# Designing a minibinder for an HTH gntR-type domain-containing protein

Target, an HTH gntR-type domain-containing protein: MSGSSRNGSVTRSTLRQQIADALRDEVLAGRLQPGQEFTVKEIAEQYGVSATPVREALVDLSAQGLLDADQHRGFHVHEYSVEDYRGIVEARSLVTDGMFHSLEDGHQRFRRADEPRTVAALAGVRRRGEEAQRASLAGDLTVLIGYDLRYWNELGTLFGNPYLADFLHRLRVQSWVCAVQHLRRLTDLRGALWSGHTDLVDALAQRDTKTARSIVAQYNAHSLELVERLARG

Starting minibinder: MLSARYASLVQRARDKFKDEPEIREALEAILEEIERSPKGEANRFQLRYFLENAGVDPDTIEDVFAEIDRVVGSSNLSLEDIAKVLD

In silico complex, binder last:
Amino acid sequence: MSGSSRNGSVTRSTLRQQIADALRDEVLAGRLQPGQEFTVKEIAEQYGVSATPVREALVDLSAQGLLDADQHRGFHVHEYSVEDYRGIVEARSLVTDGMFHSLEDGHQRFRRADEPRTVAALAGVRRRGEEAQRASLAGDLTVLIGYDLRYWNELGTLFGNPYLADFLHRLRVQSWVCAVQHLRRLTDLRGALWSGHTDLVDALAQRDTKTARSIVAQYNAHSLELVERLARG
Amino acid sequence: MLSARYASLVQRARDKFKDEPEIREALEAILEEIERSPKGEANRFQLRYFLENAGVDPDTIEDVFAEIDRVVGSSNLSLEDIAKVLD
């Protein structure tokens, strides 16, 4: 391995973070199901790693609301209700409304769209959005979730407040964990999933905050309507 | 001792990724791990770990796993699963 192949935009994640990311992906893919129990030892054996970084990763995921710690070295995947989903989407809406309000009042964090780093970052976000949109239109839920989460997280960091970006990311992961339980009941998801990713990026790149705000509102409304409808029946 | 199916898949990985030696290195590593396993499987985490250690950038790693997700539904990868990814 050459350390010289790394630059400031590409860094190797820690073993602890690698384990946490892999487990989160298993939860989102439904390979670890809501309420499913497992131990540090089982994961360490499966991954071929020692117990310490596994335990640390499980504690991290528990702090993020994805797992609950059981007695005696066990964990289980947290079970979100439709009521939880409604609360999560509401929280997401309130935070993003505040972020757009802040932009409209002349806070200048996102308004440097012509800066070279911002241009490169928007191109990267748009690439994530294109893949998410393609997966959404194809009904490919597992692929969609991965690109969707990266898309929103990268987009959120361009607003320049890491506390808000981190908070929204946690809420979005939690909402996906809840939503996938319902969405997997459908045999064909084509036409059912939100696919406004590139439109949103383009609106933000053009500094059209009115359109961007409308697109985010539509996203949130669509998300809630879909899950509530599927939960009824 | 390594099986003929393993050797065939190693050659397929070398052919498909001849211009991407880091991905090839990681695929050879996961194929070896699968071959050594009593169950004939290795976890997706192990492939991600090999890709990161080989120096594959995070965007490319996510693209690799998006492709795996399109054709493989399981947490553990068999030689058959890698064959599907190489197709």

Nothing here has been assayed: all structures and effects on binding are model predictions.

## 1. Phe45Trp, Asp59Pro and Ser75Thr

How do Phe45Trp, Asp59Pro and Ser75Thr alter the binder's recognition of the target? Predicted recognition worsens sharply against the template, our best design so far and for now the starting sequence.

In the template, Phe45 on helix 3 nestles among the target's Leu15, Gln18, Ile19, Ala22, Tyr47 and Val49. Asp59 forms salt bridges with target Arg128 and Arg150, and Ser75 hydrogen-bonds to target Glu26. The variant has no reliable placement. Crowding by tryptophan or the lost charge could be responsible, but the changes cannot be separated.

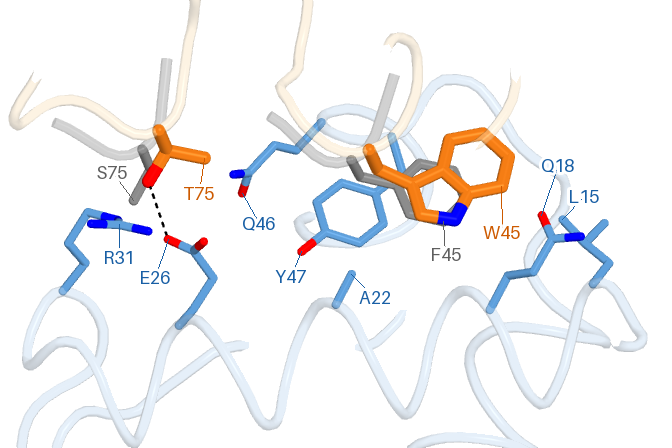
Phe45Trp and Ser75Thr with target Leu15, Ala22, Glu26 and Tyr47, showing old side chains in gray, new ones in orange and target residues in blue. In every panel, a dashed line is a polar contact in that particular model; the text counts only contacts that most of the models share.

## 2. Asn43Lys, Arg44Glu and Asp59Val

Which way does affinity move with Asn43Lys, Arg44Glu and Asp59Val? Steeply downward, the model predicts.

The template's Asn43 touches target Tyr47, and its Arg44 lies against target Arg31 despite their like charges. Glutamate looks a natural partner for Arg31, but valine meanwhile removes the acid behind Asp59's salt bridges. No dependable complex emerges to show which change matters.

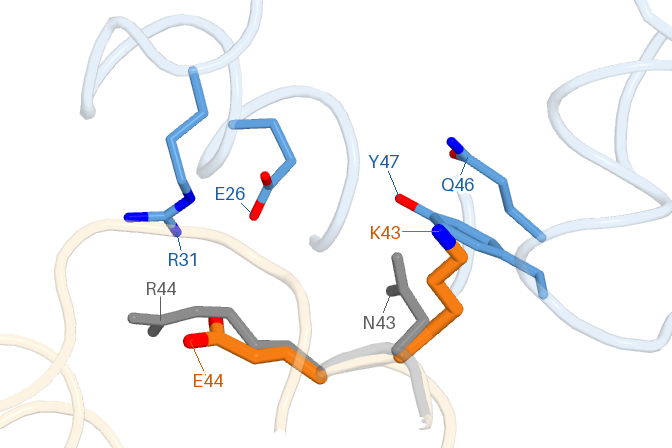
Asn43Lys and Arg44Glu, laid onto the template's pose, with target Arg31 and Tyr47.

## 3. Phe45Leu

True or false: Phe45Leu would cost the binder some of its binding. True, and the predicted loss is large.

This change alone leaves the model unsure where the binder sits. Leucine is hydrophobic too, but probably cannot fill the patch around target Ile19, Ala22 and Tyr47 as the broad phenyl ring does.

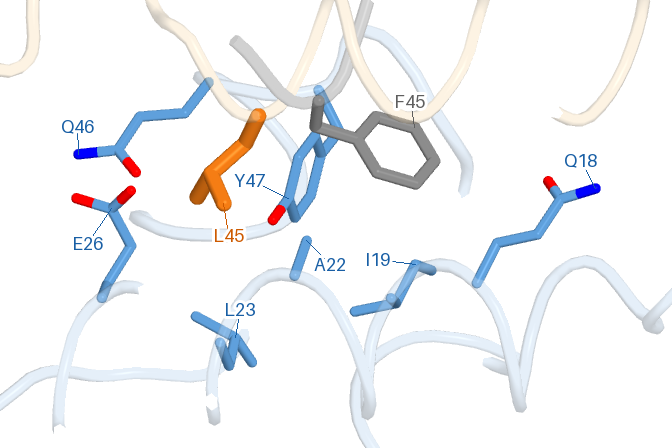
Phe45Leu with target Gln18, Ile19, Ala22 and Tyr47.

## 4. Arg44Trp, Glu52His and Ala54Phe

Rank Arg44Trp with Glu52His and Ala54Phe against the template: which binds more strongly? The template, by a wide predicted margin.

The changes put rings where Arg44 meets target Arg31, where Glu52 hydrogen-bonds to target Gln18, and where Ala54 has no lasting target contact. Added bulk might disturb helix 3 or its fit, though without a trustworthy pose that remains a guess.

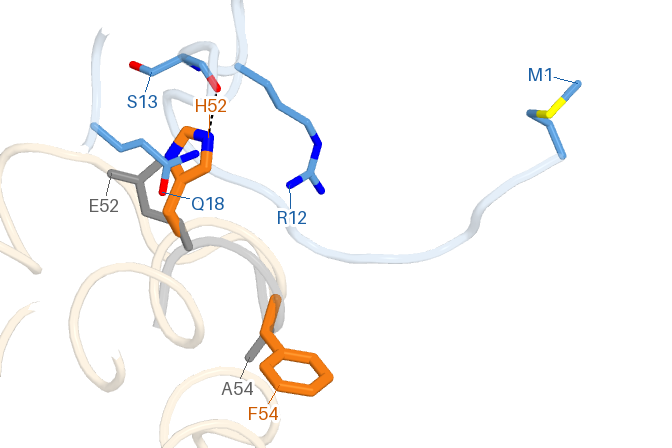
Glu52His and Ala54Phe with target Arg12, Ser13 and Gln18.

## 5. Gln46Ala, Glu52Lys and Asp59Ser

Suppose the binder received Gln46Ala, Glu52Lys and Asp59Ser. What would happen to binding? It is predicted to weaken greatly.

Alanine trims a side chain that rests on target Tyr47, lysine reverses the charge beside target Gln18, and serine cannot form Asp59's salt bridges. Again the binder finds no convincing position. Every replacement of Asp59 so far has fared badly, but always alongside other changes.

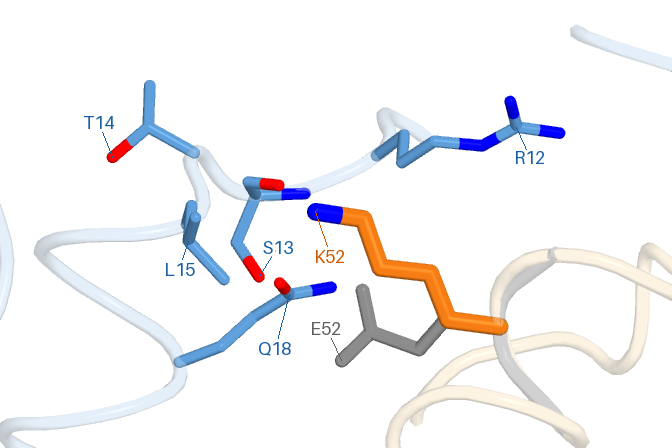
Glu52Lys, laid onto the template's pose, with target Arg12, Leu15 and Gln18.

## 6. Asp63Asn

What does Asp63Asn do to recognition of the target? Recognition worsens in the model.

On helix 4, asparagine keeps the aspartate's hydrogen bond to target Tyr147, and the binder's Asp59 even loses an unfavorable approach to target Glu154. These contacts do not explain the decline. The negative charge may be useful near this arginine-rich surface.

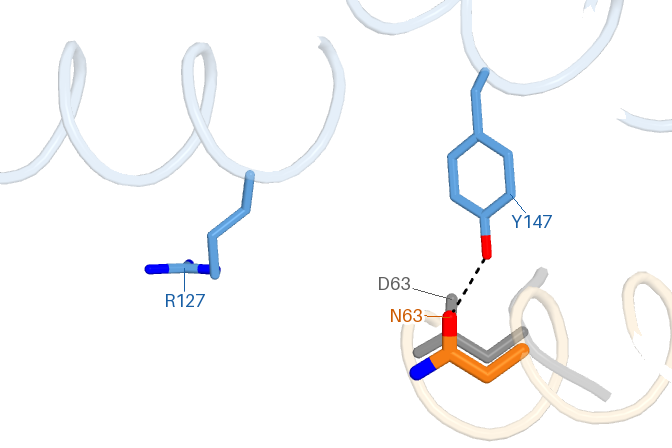
Asp63Asn with target Arg127 and Tyr147.

## 7. Phe45Ile, Glu52Met and Glu62Phe

In which direction do Phe45Ile, Glu52Met and Glu62Phe take affinity? Predicted affinity goes up, and this design becomes the template.

The binder shifts its pose. Ile45 retains only target Tyr47 from the old ring's patch, and Met52 touches target Gln18 without glutamate's hydrogen bond. Where Glu62 leaned on target Arg150, Phe62 lies against Gly146 and Tyr147; a glycine leaves room for a ring to approach a helix closely.

The binder's Arg48 gains a hydrogen bond to target Gln18 and contact with Asp21 and Ala22, while its Arg44 leaves target Arg31. No single change can take the credit.

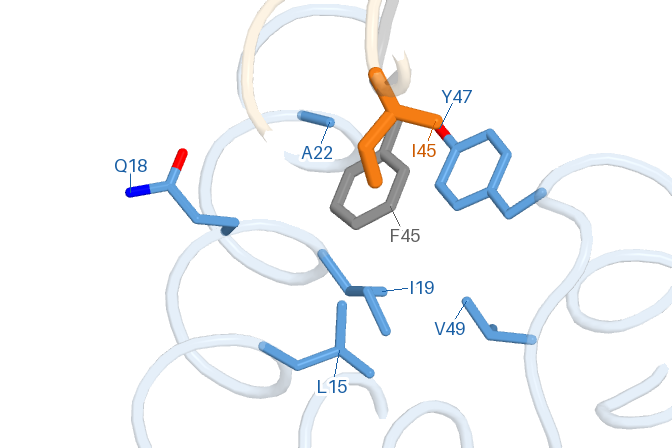
Phe45Ile with target Leu15, Ile19, Ala22, Tyr47 and Val49.

## 8. Phe62Tyr

True or false: the binder would give up some binding with Phe62Tyr. True; computed binding falls a long way.

Tyrosine still touches target Gly146 but trades Tyr147 for Arg150. Elsewhere, the binder's Tyr49 loses a hydrogen bond to the backbone of target Tyr47. The added hydroxyl may be hard to accommodate, displacing the ring and unsettling the wider interface.

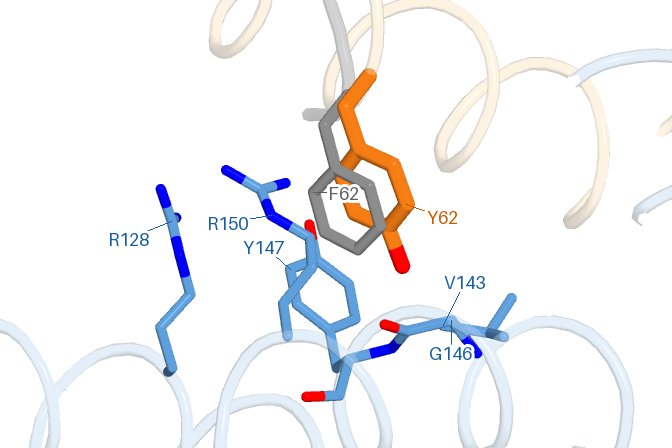
Phe62Tyr with target Gly146, Tyr147 and Arg150.

## 9. Asp69Asn

Which binds more strongly, the Asp69Asn design or the template? The template is predicted to be far stronger.

Either residue on helix 4 touches target Thr142, so the differences lie farther away. The binder's Arg48 loses its hydrogen bond to target Gln18 and its contact with Asp21. Its Tyr49 loses the backbone bond to target Tyr47, and its Arg44 returns to target Arg31. The acid may help set the binder's orientation, though the local contact does not reveal how.

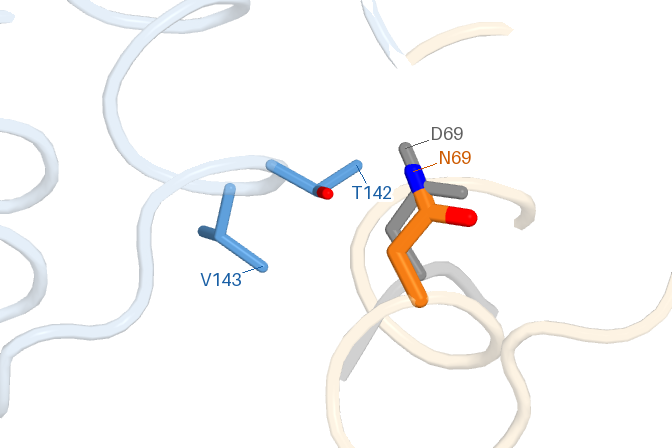
Asp69Asn with target Thr142 and Val143.

## 10. Ile45Phe

If Ile45Phe were introduced, what would become of binding? It would likely improve, says the model, and this design is the new template.

Where isoleucine reached only target Tyr47, the ring also recovers Leu15, Gln18, Ile19, Ala22 and Val49. The binder's Tyr49 regains target Gln18 and its Arg44 touches Arg31, while Arg48 gives up the contacts it gained in design 7.

Fuller coverage of the hydrophobic patch probably outweighs that loss. The result also suggests that design 7 advanced despite its isoleucine, through Met52, Phe62 or both.

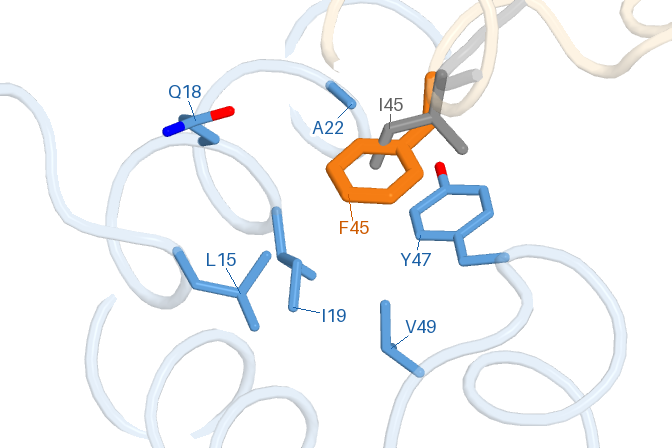
Ile45Phe with target Leu15, Ile19, Ala22, Tyr47 and Val49.

## 11. Ala7Glu, Tyr49His and Met52Asn

How is recognition altered by Ala7Glu, Tyr49His and Met52Asn? Predicted recognition improves, and all three changes enter the template.

Tyr49 rested against target Leu15 and Gln18, whereas His49 hydrogen-bonds to Gln18. Asn52 keeps methionine's contact with Gln18 and adds a hydrogen bond to the backbone of target Ser13. The binder's Arg48 also settles against target Gln18, Asp21 and Ala22.

Compact polar side chains seem to suit this polar edge of the patch. Position 7, on helix 1, makes no steady target contact before or after, but its contribution is not tested separately.

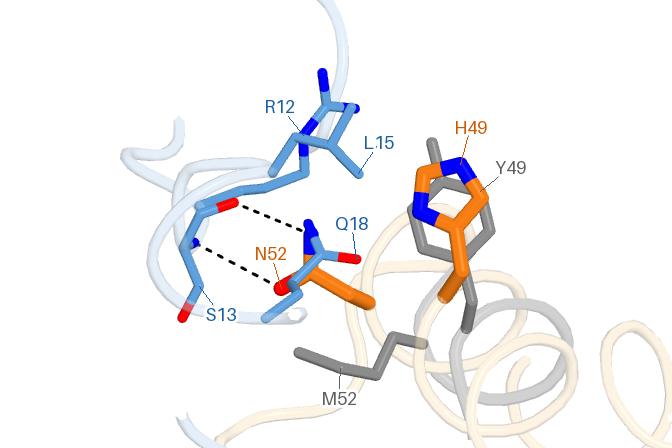
Met52Asn and Tyr49His with target Ser13, Leu15 and Gln18.

## 12. Glu25Tyr

Where does affinity go with Glu25Tyr? It stays about level in the prediction, so the template stands.

Glu25, on helix 2, forms a salt bridge with target Arg6, while tyrosine finds no lasting partner. That bridge apparently adds little, as is common for charge pairs exposed to water.

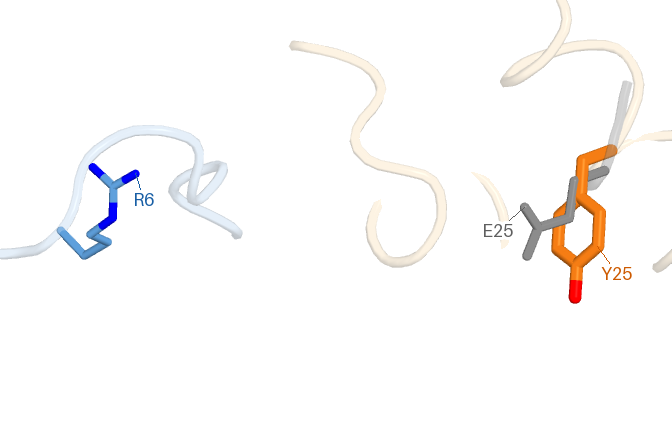
Glu25Tyr with target Arg6.

## 13. Asn53Gln

True or false: Asn53Gln would cost some binding. False; predicted binding is roughly retained, and the template keeps its asparagine.

Asn53, on helix 3, only grazes target Arg6 and Arg12. With glutamine, a hydrogen bond involving backbone forms to Arg12. It brings no clear benefit, perhaps because it merely replaces a bond to water.

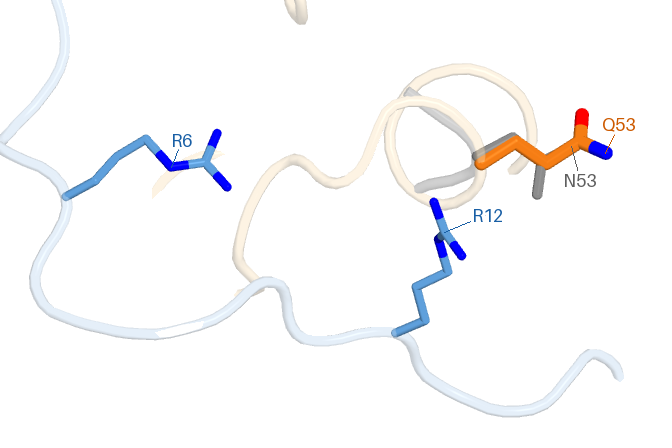
Asn53Gln with target Arg6 and Arg12.

## 14. Asn43Phe, His49Val and Asn53Lys

Set Asn43Phe, His49Val and Asn53Lys against the template: which binds better? The template comes out far ahead in the model.

Phe43 loses asparagine's contact with target Tyr47, and Lys53 has no steady partner. Val49 only brushes target Leu15 and Gln18, and its side chain cannot make histidine's hydrogen bond.

Hydrogen bonds also vanish from the binder's Asn52, Gly73 and Ser75 to target Ser13, Arg31 and Glu26, respectively. The interface seems to loosen broadly, with no one change identifiable as the cause.

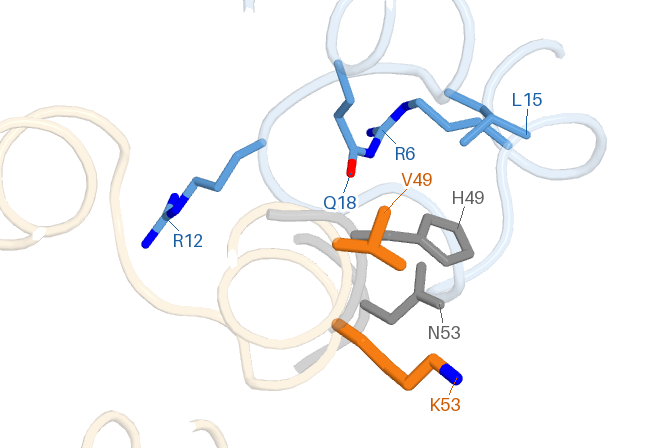
His49Val and Asn53Lys with target Arg6, Arg12, Leu15 and Gln18.

## 15. Ser74Glu

Suppose Ser74Glu were made. How would binding respond? Little change is predicted, and the template keeps serine.

An acid near target Arg31 could in principle form a salt bridge, but glutamate, like serine, merely skims it. This loop position may be too mobile or poorly angled to hold the pair together.

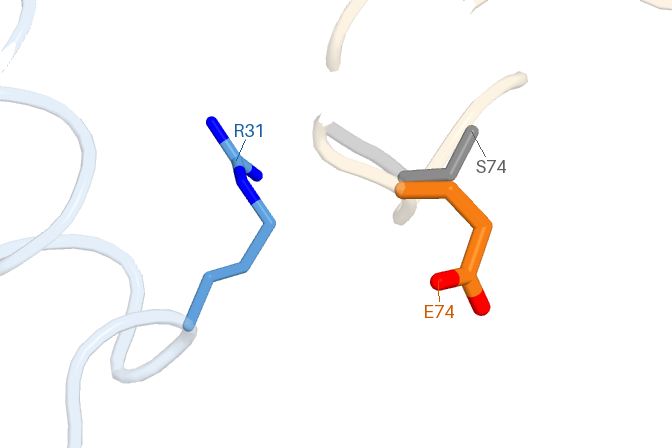
Ser74Glu with target Arg31.

## 16. His49Arg, Phe62Glu and Ser75Arg

How do His49Arg, Phe62Glu and Ser75Arg affect recognition? Modelled recognition becomes much worse.

Arg49 loses the hydrogen bond to target Gln18. Glu62 keeps target Arg150 but abandons Gly146 and Tyr147, and sits near the like charges of Asp21 and Asp25. Arg75 turns serine's hydrogen bond with target Glu26 into a salt bridge, and the binder's Asp59 gains a backbone hydrogen bond with target Arg150. The losses at 49 and 62 plausibly outweigh these gains, though neither is isolated.

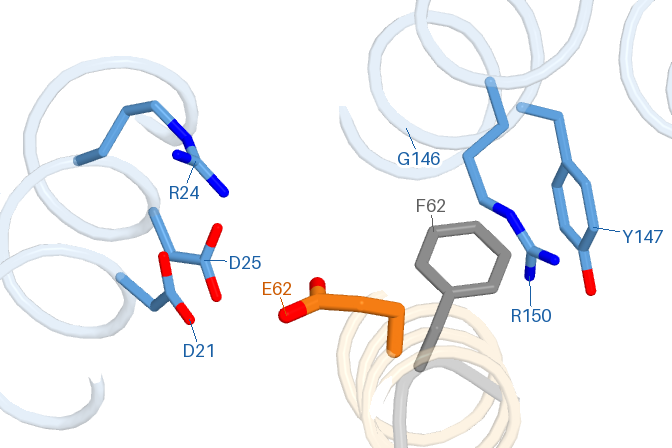
Phe62Glu with target Asp21, Asp25, Gly146, Tyr147 and Arg150.

## What this target wants from a binder

The best overall is design 11, which carries Ala7Glu, Tyr49His, Glu52Asn and Glu62Phe relative to the start. It is predicted to bind far better, with a confidently modelled interface.

Final sequence: MLSARYESLVQRARDKFKDEPEIREALEAILEEIERSPKGEANRFQLRHFLNNAGVDPDTIFDVFAEIDRVVGSSNLSLEDIAKVLD

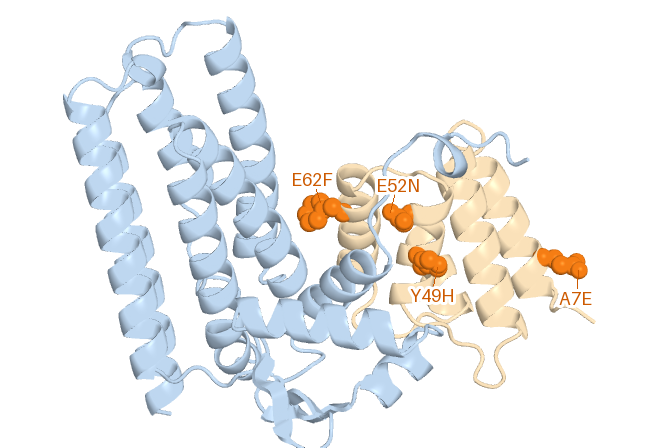
The final complex, with the target pale blue, the binder pale orange and side chains that differ from the start as orange spheres.

The predictions favor a phenylalanine on each of the binder's main contact helices. Phe45 covers the patch around target Ile19, Ala22, Tyr47 and Val49, where leucine and isoleucine both do worse. Phe62 lies against target Gly146, Tyr147 and Arg150, where even tyrosine is costly.

Around these rings, the favored design is polar. His49 and Asn52, supported only as part of a combined change, hydrogen-bond to target Gln18 and the Ser13 backbone. The binder's Arg48, Asp59 and Arg70 pair with target Asp25, Arg150 and Glu131, and its Ser75 bonds to target Glu26, although none is tested alone.

The predictions argue against swapping the binder's Asp63 or Asp69 for asparagine and, less directly, against replacing Asp59 or putting valine or arginine at 49. Binder positions 25, 53 and 74 tolerate the single changes tried, so the model favors preserving the rings and their polar surroundings over adding contacts at the rim.